# Side-chain swaps in a nanobody against an Anaerococcus protein

The target is the large polyvalent protein associated domain-containing protein from Anaerococcus, or possibly one domain of it.

Target sequence: MTTLTTNYPYNNIVGKNYDKNLTTKEISKEVKKQAKKLYPEIKISARSEYNAIWINIKVKEENEETKEIRNNIQKLLNSYNYDKGDAMTDYFDSNFYGFVKLELI

Starting nanobody, numbered sequentially along the chain: QVQLQESGGGLVQAGGSLRLSCAASGTTLKIILMGWYRQAPGKEREFVAAIWIDGNPNYADSVKGRFTISRDNAKNTVYLQMNSLKPEDTAVYYCAVKLLRPSPRGGFDYWGQGTQVTVSS

This is the structural model for those sequences.
């Protein structure tokens, strides 16, 4: 169902939920809400800072299951973004910088 | 004003190893991306490796498997471990950093003065 396109001239990911009118604060809140619905038992926080979105998933251990959860939430966050740039050309063009990490408790 | 202090360059024989370091100071903003570029005499500057604040690295094809980039966010320091060095790796290596700012668009914000790496055959 979900398709990411690479039709930009650089290394592109274009998310299906990209909307130029959404702020990073609105995106972080929506992603946290959807993630909690998908994974009701996990502890998750989301915040924005300038054009960065930080999502922390607190887990008791890092294993294949929790890595897959992180990956799925990263894909969800990416669906609100596009990223057409790379370090090779010293040019970056994206909607925001989105980081999802596991945090051992 | 951000200052970048590179170290670890030098002369090494082919097949040898070097470890470059670059420490950033003079900012309270997060450094969202740190990277290394190199330039040999008479050639254009080329990308070597970069690493995002979450630890996600990118490498040029010419160095994959031989070089490893890492960073210590507490020290705002990036490292480049260079193994299996070849004469074609001879260049001045420049550290570069990108700060978190309101717009994600644009290139690196600050560049180091460079450190020479020379690989003899």

The structures and binding effects described here, however plausible, are computed rather than measured.

1. The binder with I32M in CDR1 and L100Y in CDR3 should bind the target far less avidly than the starting nanobody, which serves as the template. In the template, I32 rests against target Y97, and L100 against target E49, Y50 and A52. The mutant cannot be placed on the target with confidence, so its contacts are unknown. Longer or bulkier side chains may crowd this patch, but neither swap can be blamed individually.

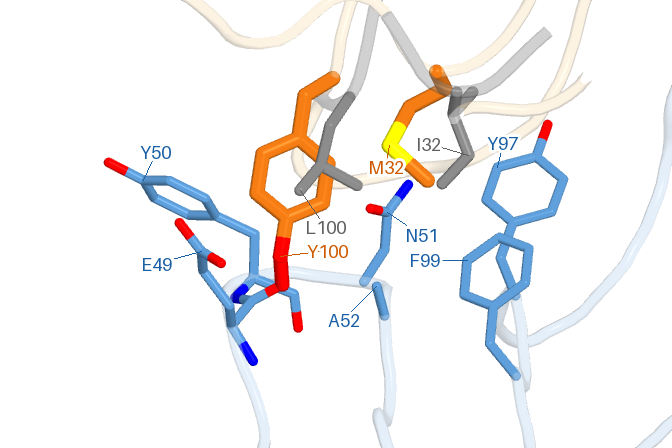
I32M and L100Y near target E49, Y50, A52 and Y97, with old side chains in gray, new ones in orange and target residues in blue. Only one of the repeated predictions is pictured each time, with dashes for its possible hydrogen bonds; some don't hold up in repeat predictions, and the text doesn't count them.

2. The CDR3 swap R101Q seems not to matter for predicted binding. Arginine and glutamine both only graze target Y50 and N51, which suggests that the positive charge contributes little here. Binder P104 picks up a contact with target N95, to no evident benefit, and the template stays.

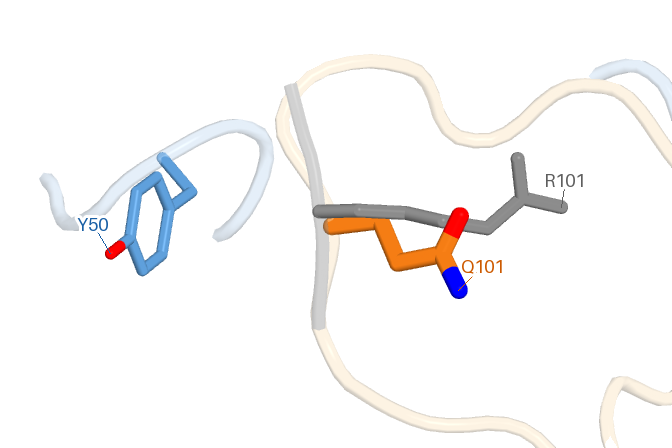
R101Q beside target Y50.

3. With G107H and F108Y together in CDR3, modelled binding is essentially unaffected. Where glycine hardly reached the target, histidine hydrogen-bonds to target D90 and leans on Y91. Tyrosine keeps the phenylalanine's contact with target F92 and lies against D90, but gives up the A87 contact and the backbone hydrogen bond to D90. Gains and losses may cancel, and neither swap is adopted from this mutant.

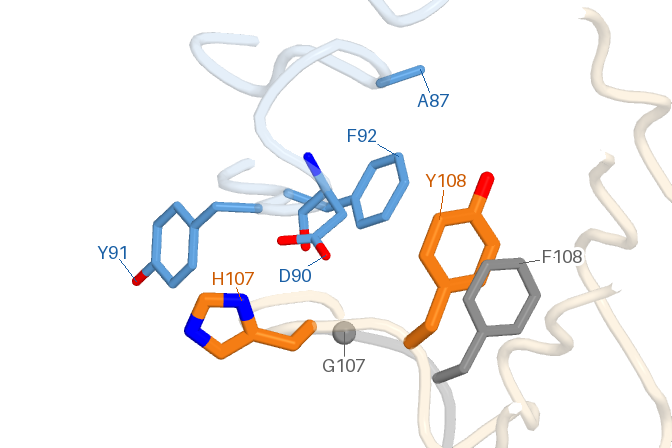
G107H and F108Y with target A87, D90, Y91 and F92.

4. Once R101K is made, binding is expected to stay level with the template. Lysine preserves the charge and, like arginine, merely brushes target Y50 and N51. Together with the glutamine result, this suggests a side chain with little to do in this template, which keeps its arginine.

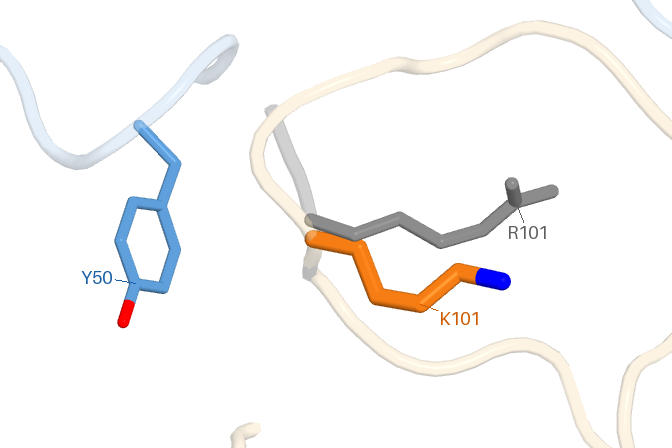
R101K beside target Y50.

5. The binder with I32V should bind the target far more avidly than the template. Valine is also branched and hydrophobic, but one carbon smaller, and it still sits against target Y97. The contacts shift in CDR3: binder R101 settles against target Y50, binder P104 meets target F96, and binder L100 leaves target A52. A backbone hydrogen bond to target Y97 passes from binder P104 to S103. Trimming CDR1 may give the neighbouring loop room to seat more snugly. This mutant becomes the template.

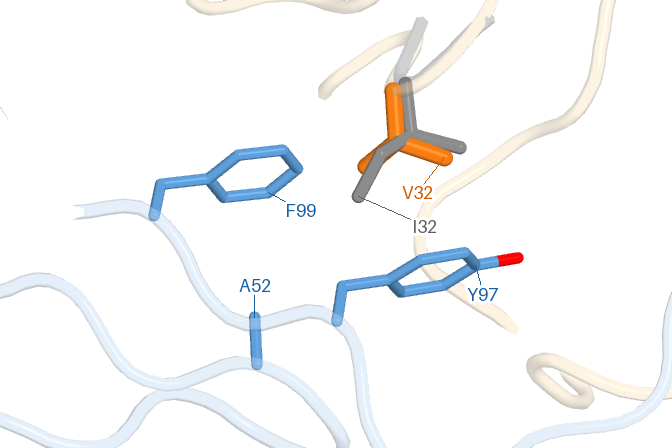
I32V with target A52, Y97 and F99.

6. Pairing N58S in CDR2 with L100Y seems to hurt predicted binding badly. Neither asparagine nor serine at binder position 58 has a lasting contact with the target. At position 100, leucine touches target E49 and Y50 and makes a backbone hydrogen bond to N51, whereas tyrosine lies against A52 and Y97. Binder D54 reaches target W54, but binder R101 loses target Y50 and binder S103 loses its bond to target Y97. The large ring plausibly displaces the loop, although this mutant does not separate the swaps. Both are discarded.

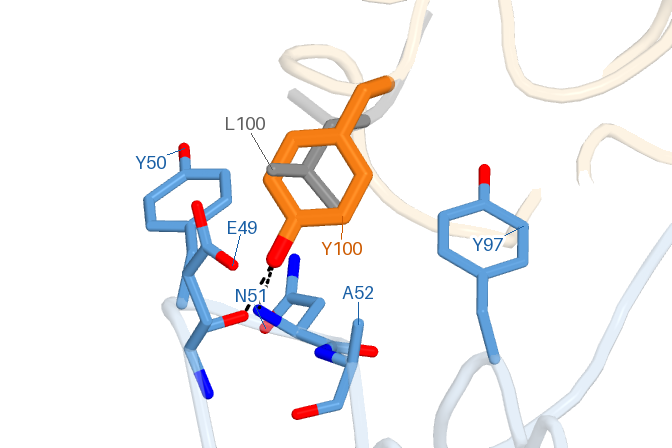
L100Y among target E49, Y50, N51, A52 and Y97.

7. With P104A in CDR3, computed binding suffers heavily. The proline nestles among target N51, S94, F96 and Y97, while alanine scarcely reaches N51. Binder R101 and S103 lose their holds on target Y50 and Y97, and binder R105 trades a hydrogen bond to target Y82 for one to Y91. Proline both offers a nonpolar ring and restricts the backbone, and the loop probably depends on that combination. The template keeps it.

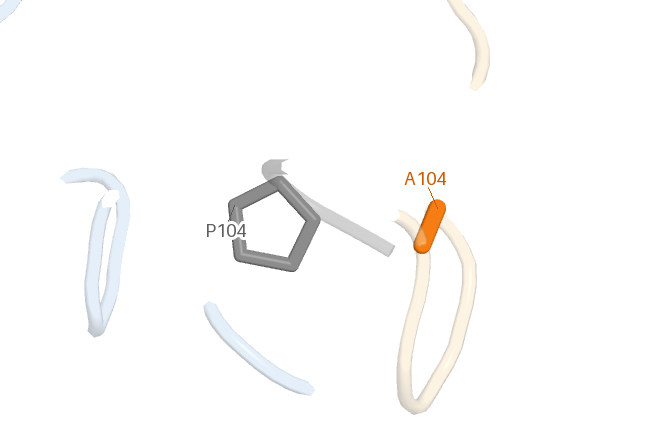
P104A, with the old binder laid onto the new pose.

8. When S103A and P104A are combined, binding is expected to fall sharply relative to the template. Binder A103 makes a backbone hydrogen bond to target N51 instead of Y97. Binder A104 touches and bonds to target Y97 but lacks the proline's other contacts. Further packing contacts come and go, and binder F108 loses its backbone bond to target D90. Since P104A alone is very costly, the missing proline could account for the result, and S103A does not rescue it. The pair is dropped.

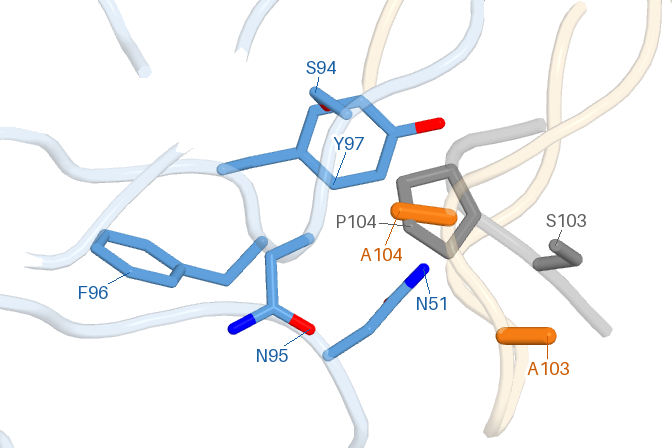
S103A and P104A with target N51, S94, N95, F96 and Y97.

9. The binder with S103R should bind much less avidly than the template. The serine's backbone hydrogen bond to target Y97 disappears, and arginine only skims target N51. Binder R105 also loses its bond to target Y82, though binder L100 regains target A52. A long, charged side chain with no partner may unsettle this turn of CDR3. The template is unchanged.

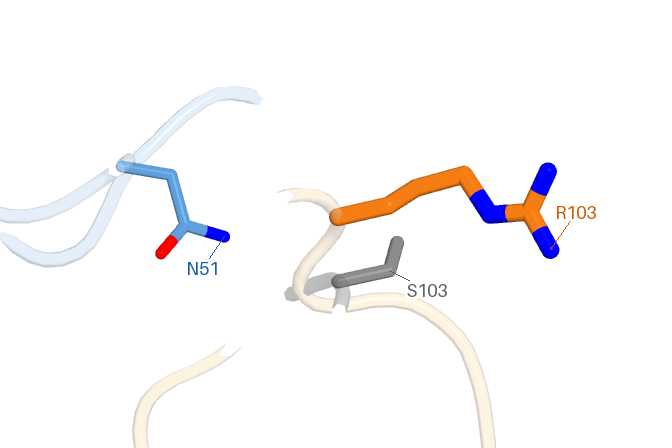
S103R beside target N51.

10. The CDR3 swap G106E seems to hurt predicted binding. Glutamate retains the glycine's main-chain hydrogen bond with target F92 and adds a contact with Y91, so the contacts do not explain the loss. The loop may need glycine's backbone freedom, or a negative charge may be unwelcome near target D90 and D93. Glycine stays.

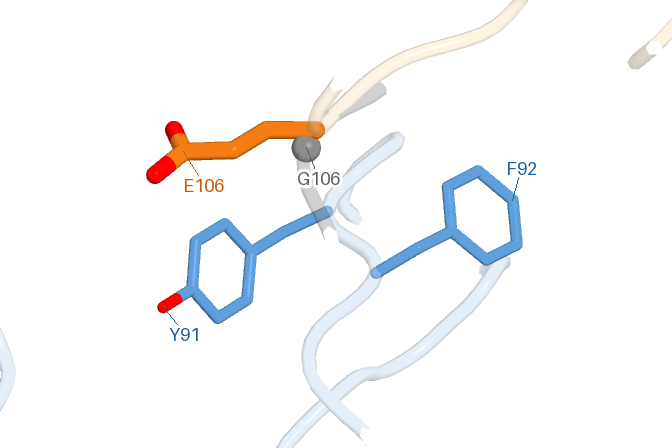
G106E with target Y91 and F92.

11. With L100Y on its own, modelled binding suffers. Tyrosine keeps the contact with target E49 and the backbone bond to N51, exchanges Y50 for A52, and hydrogen-bonds to target W54. Binder V32 and D54 also gain contacts, with target F99 and W54 respectively. Nothing in these contacts clearly accounts for the decline, but every mutant carrying Y100 has fared poorly, suggesting that the smaller, aliphatic leucine fits better. It remains in the template.

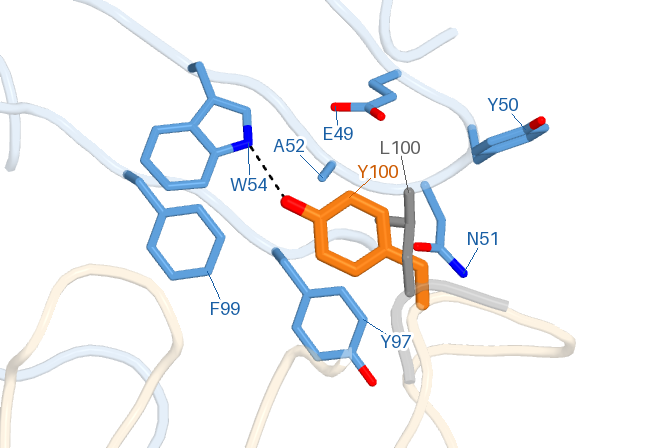
L100Y with target E49, Y50, N51, A52 and W54.

12. Once G107Y is introduced, binding is expected to remain about level with the template. Tyrosine lies against target D90 and Y91, where glycine had only glancing contact with D90 and F92. Next door, binder F108 exchanges its backbone hydrogen bond to target D90 for simple packing. Position 107 appears to have room for a ring without profiting from it, and the swap is not kept.

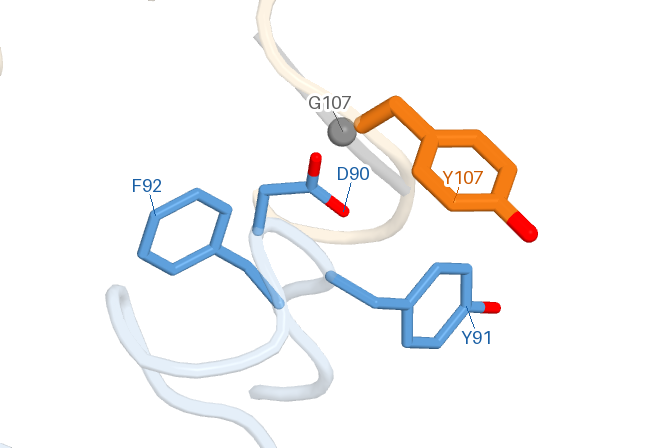
G107Y with target D90, Y91 and F92.

13. The binder with P104L should bind the target less avidly than the template. Leucine covers much the same surface as proline, touching target N51, F96 and Y97, with N95 replacing S94. Binder V32 gains target F99, but binder S103 loses its backbone bond to target Y97. The penalty is milder than with alanine, so hydrophobic bulk may replace part of what proline offers, though not its shape or rigidity. Proline stays.

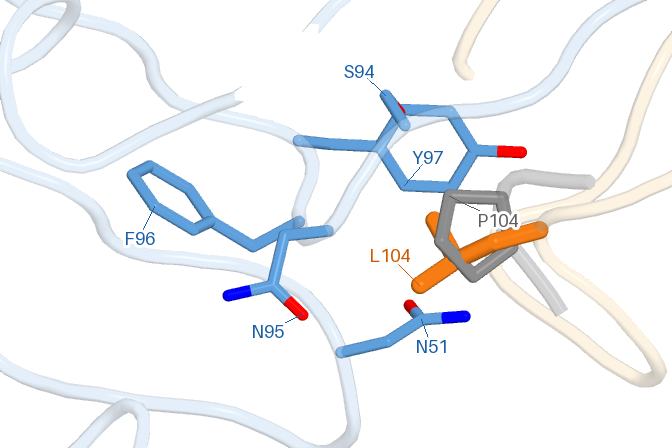
P104L among target N51, S94, N95, F96 and Y97.

14. The CDR2 swap D54V seems to make no real difference to predicted binding. Aspartate and valine both rest on target F99, and the mutant adds contacts from binder V32 to target F99 and from binder F108 to target D90. A hydrophobic side chain might look the better partner for an aromatic ring, yet no advantage emerges, and the template keeps its aspartate.

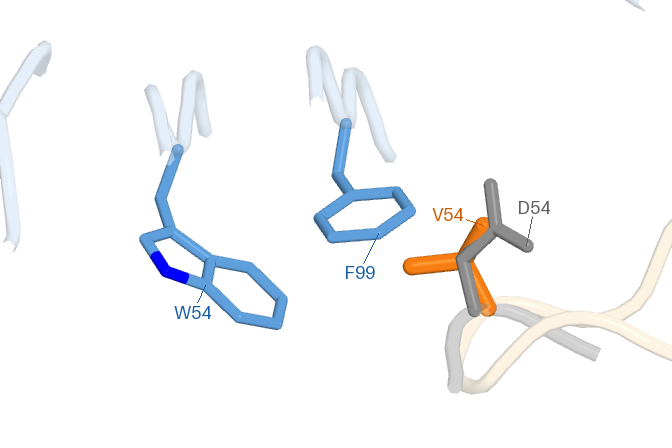
D54V with target W54 and F99.

15. With F108Y alone, computed binding improves. Tyrosine preserves the contact with target F92 and the backbone hydrogen bond to D90, and also presses against D90. Elsewhere, binder L100 meets target A52 and binder P104 forms a main-chain hydrogen bond with target S94. A ring with a polar tip may suit this mixed aromatic and acidic patch. The same swap brought no gain in mutant 3, but there it came with G107H and without I32V, so context apparently matters. Y108 joins V32 in the template.

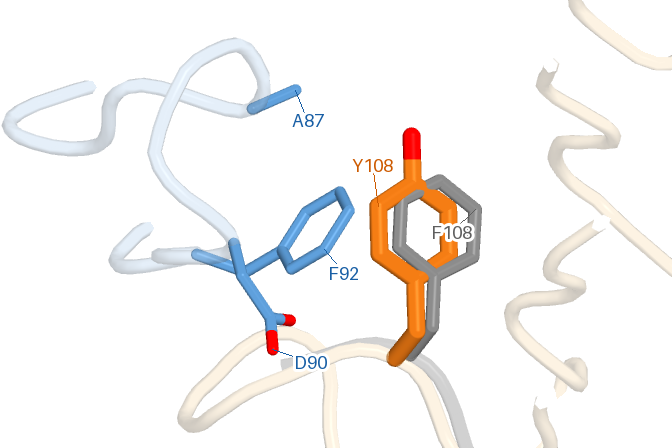
F108Y with target A87, D90 and F92.

16. When S103P and R105H are made together in CDR3, binding is expected to increase relative to the template. Proline gives up the serine's backbone bond to target Y97 and only brushes N51. Histidine keeps the arginine's hydrogen bonds to target Y82 and the S94 backbone, but loses the packing and salt bridge with D93. Farther off, binder V32 gains target F99, binder L33 gains target M88, and the binder's framework Y37 moves its hydrogen bond from the backbone of target A87 to that of M88. A stiffer loop and a slightly reseated binder may outweigh the lost bonds, though neither swap can be credited separately. Both enter the template.

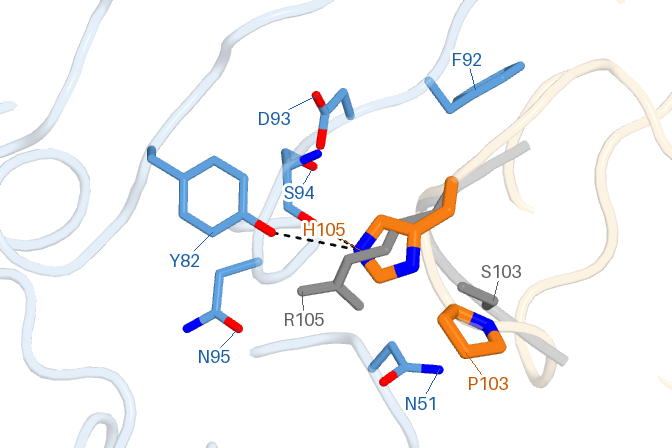
S103P and R105H with target N51, Y82, D93 and S94.

17. On this template, P104L seems to hurt predicted binding severely. Leucine reproduces the proline's contacts with target N51 and S94 through Y97, along with the main-chain bonds to D93 and S94. The losses fall on its neighbours: binder R101 leaves target Y50, and binder P102 and H105 lose hydrogen bonds to target N51 and Y82 respectively. Binder Y37 regains its bond to target A87, without making up the difference. Proline at 104 therefore probably helps hold the surrounding loop in place, and the swap is rejected.

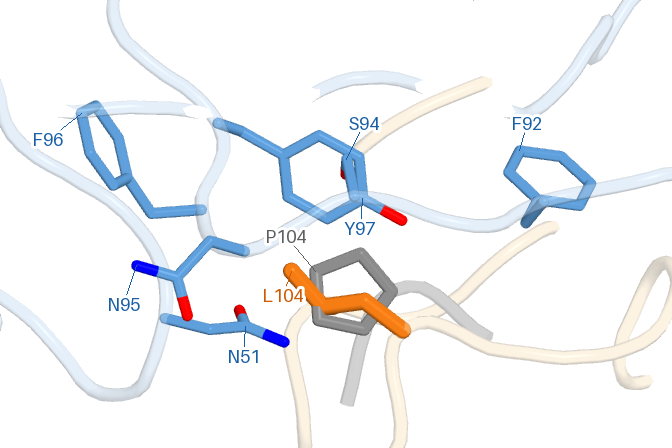
P104L with target N51, F92, S94, N95, F96 and Y97.

The best design overall is mutant 16, which carries I32V, S103P, R105H and F108Y. It is predicted to bind far better than the starting nanobody, and its interface is modelled with confidence.

Final sequence: QVQLQESGGGLVQAGGSLRLSCAASGTTLKIVLMGWYRQAPGKEREFVAAIWIDGNPNYADSVKGRFTISRDNAKNTVYLQMNSLKPEDTAVYYCAVKLLRPPPHGGYDYWGQGTQVTVSS

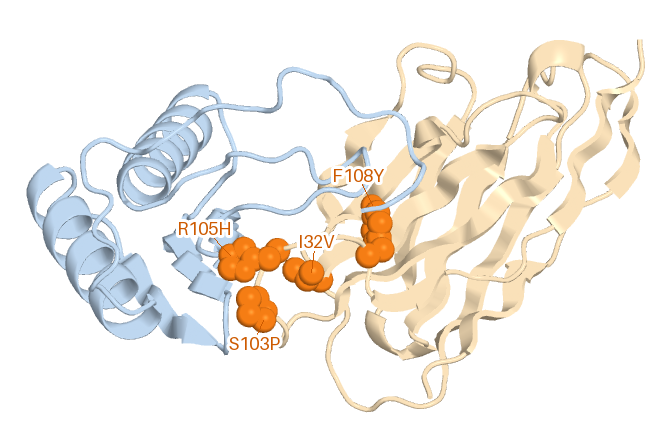
The whole final complex, with the target in pale blue, the binder in pale orange and the side chains that differ from the start as orange spheres.

Against this target, the predictions favor a CDR3 that follows the target's loop from D90 to F96 and reaches Y97. Binder P104 is central, lying among target N51 and S94 through Y97. Around it, the preferred binder has leucine at 100, glycine at 106 for the main-chain pairing with target F92, and tyrosine at 108 against target D90 and F92. Proline at 103 and histidine at 105 are favored as a pair, even at the price of a salt bridge.

Outside CDR3, the predictions favor a compact valine at binder position 32, against target Y97 and F99. In the final model, binder L33, Y37, F47 and W52 gather around target M88, binder I53 rests on target W54 and F99, and binder K30 forms a salt bridge with target E49, although none of these supporting positions was varied.

The swaps to avoid in the binder are alanine or leucine at 104, tyrosine at 100, arginine at 103 and glutamate at 106. Those tried at 54, 101 and 107 change little. Extra contacts from a bigger side chain do not by themselves improve predicted binding, which appears to depend more on preserving the shape and seating of CDR3.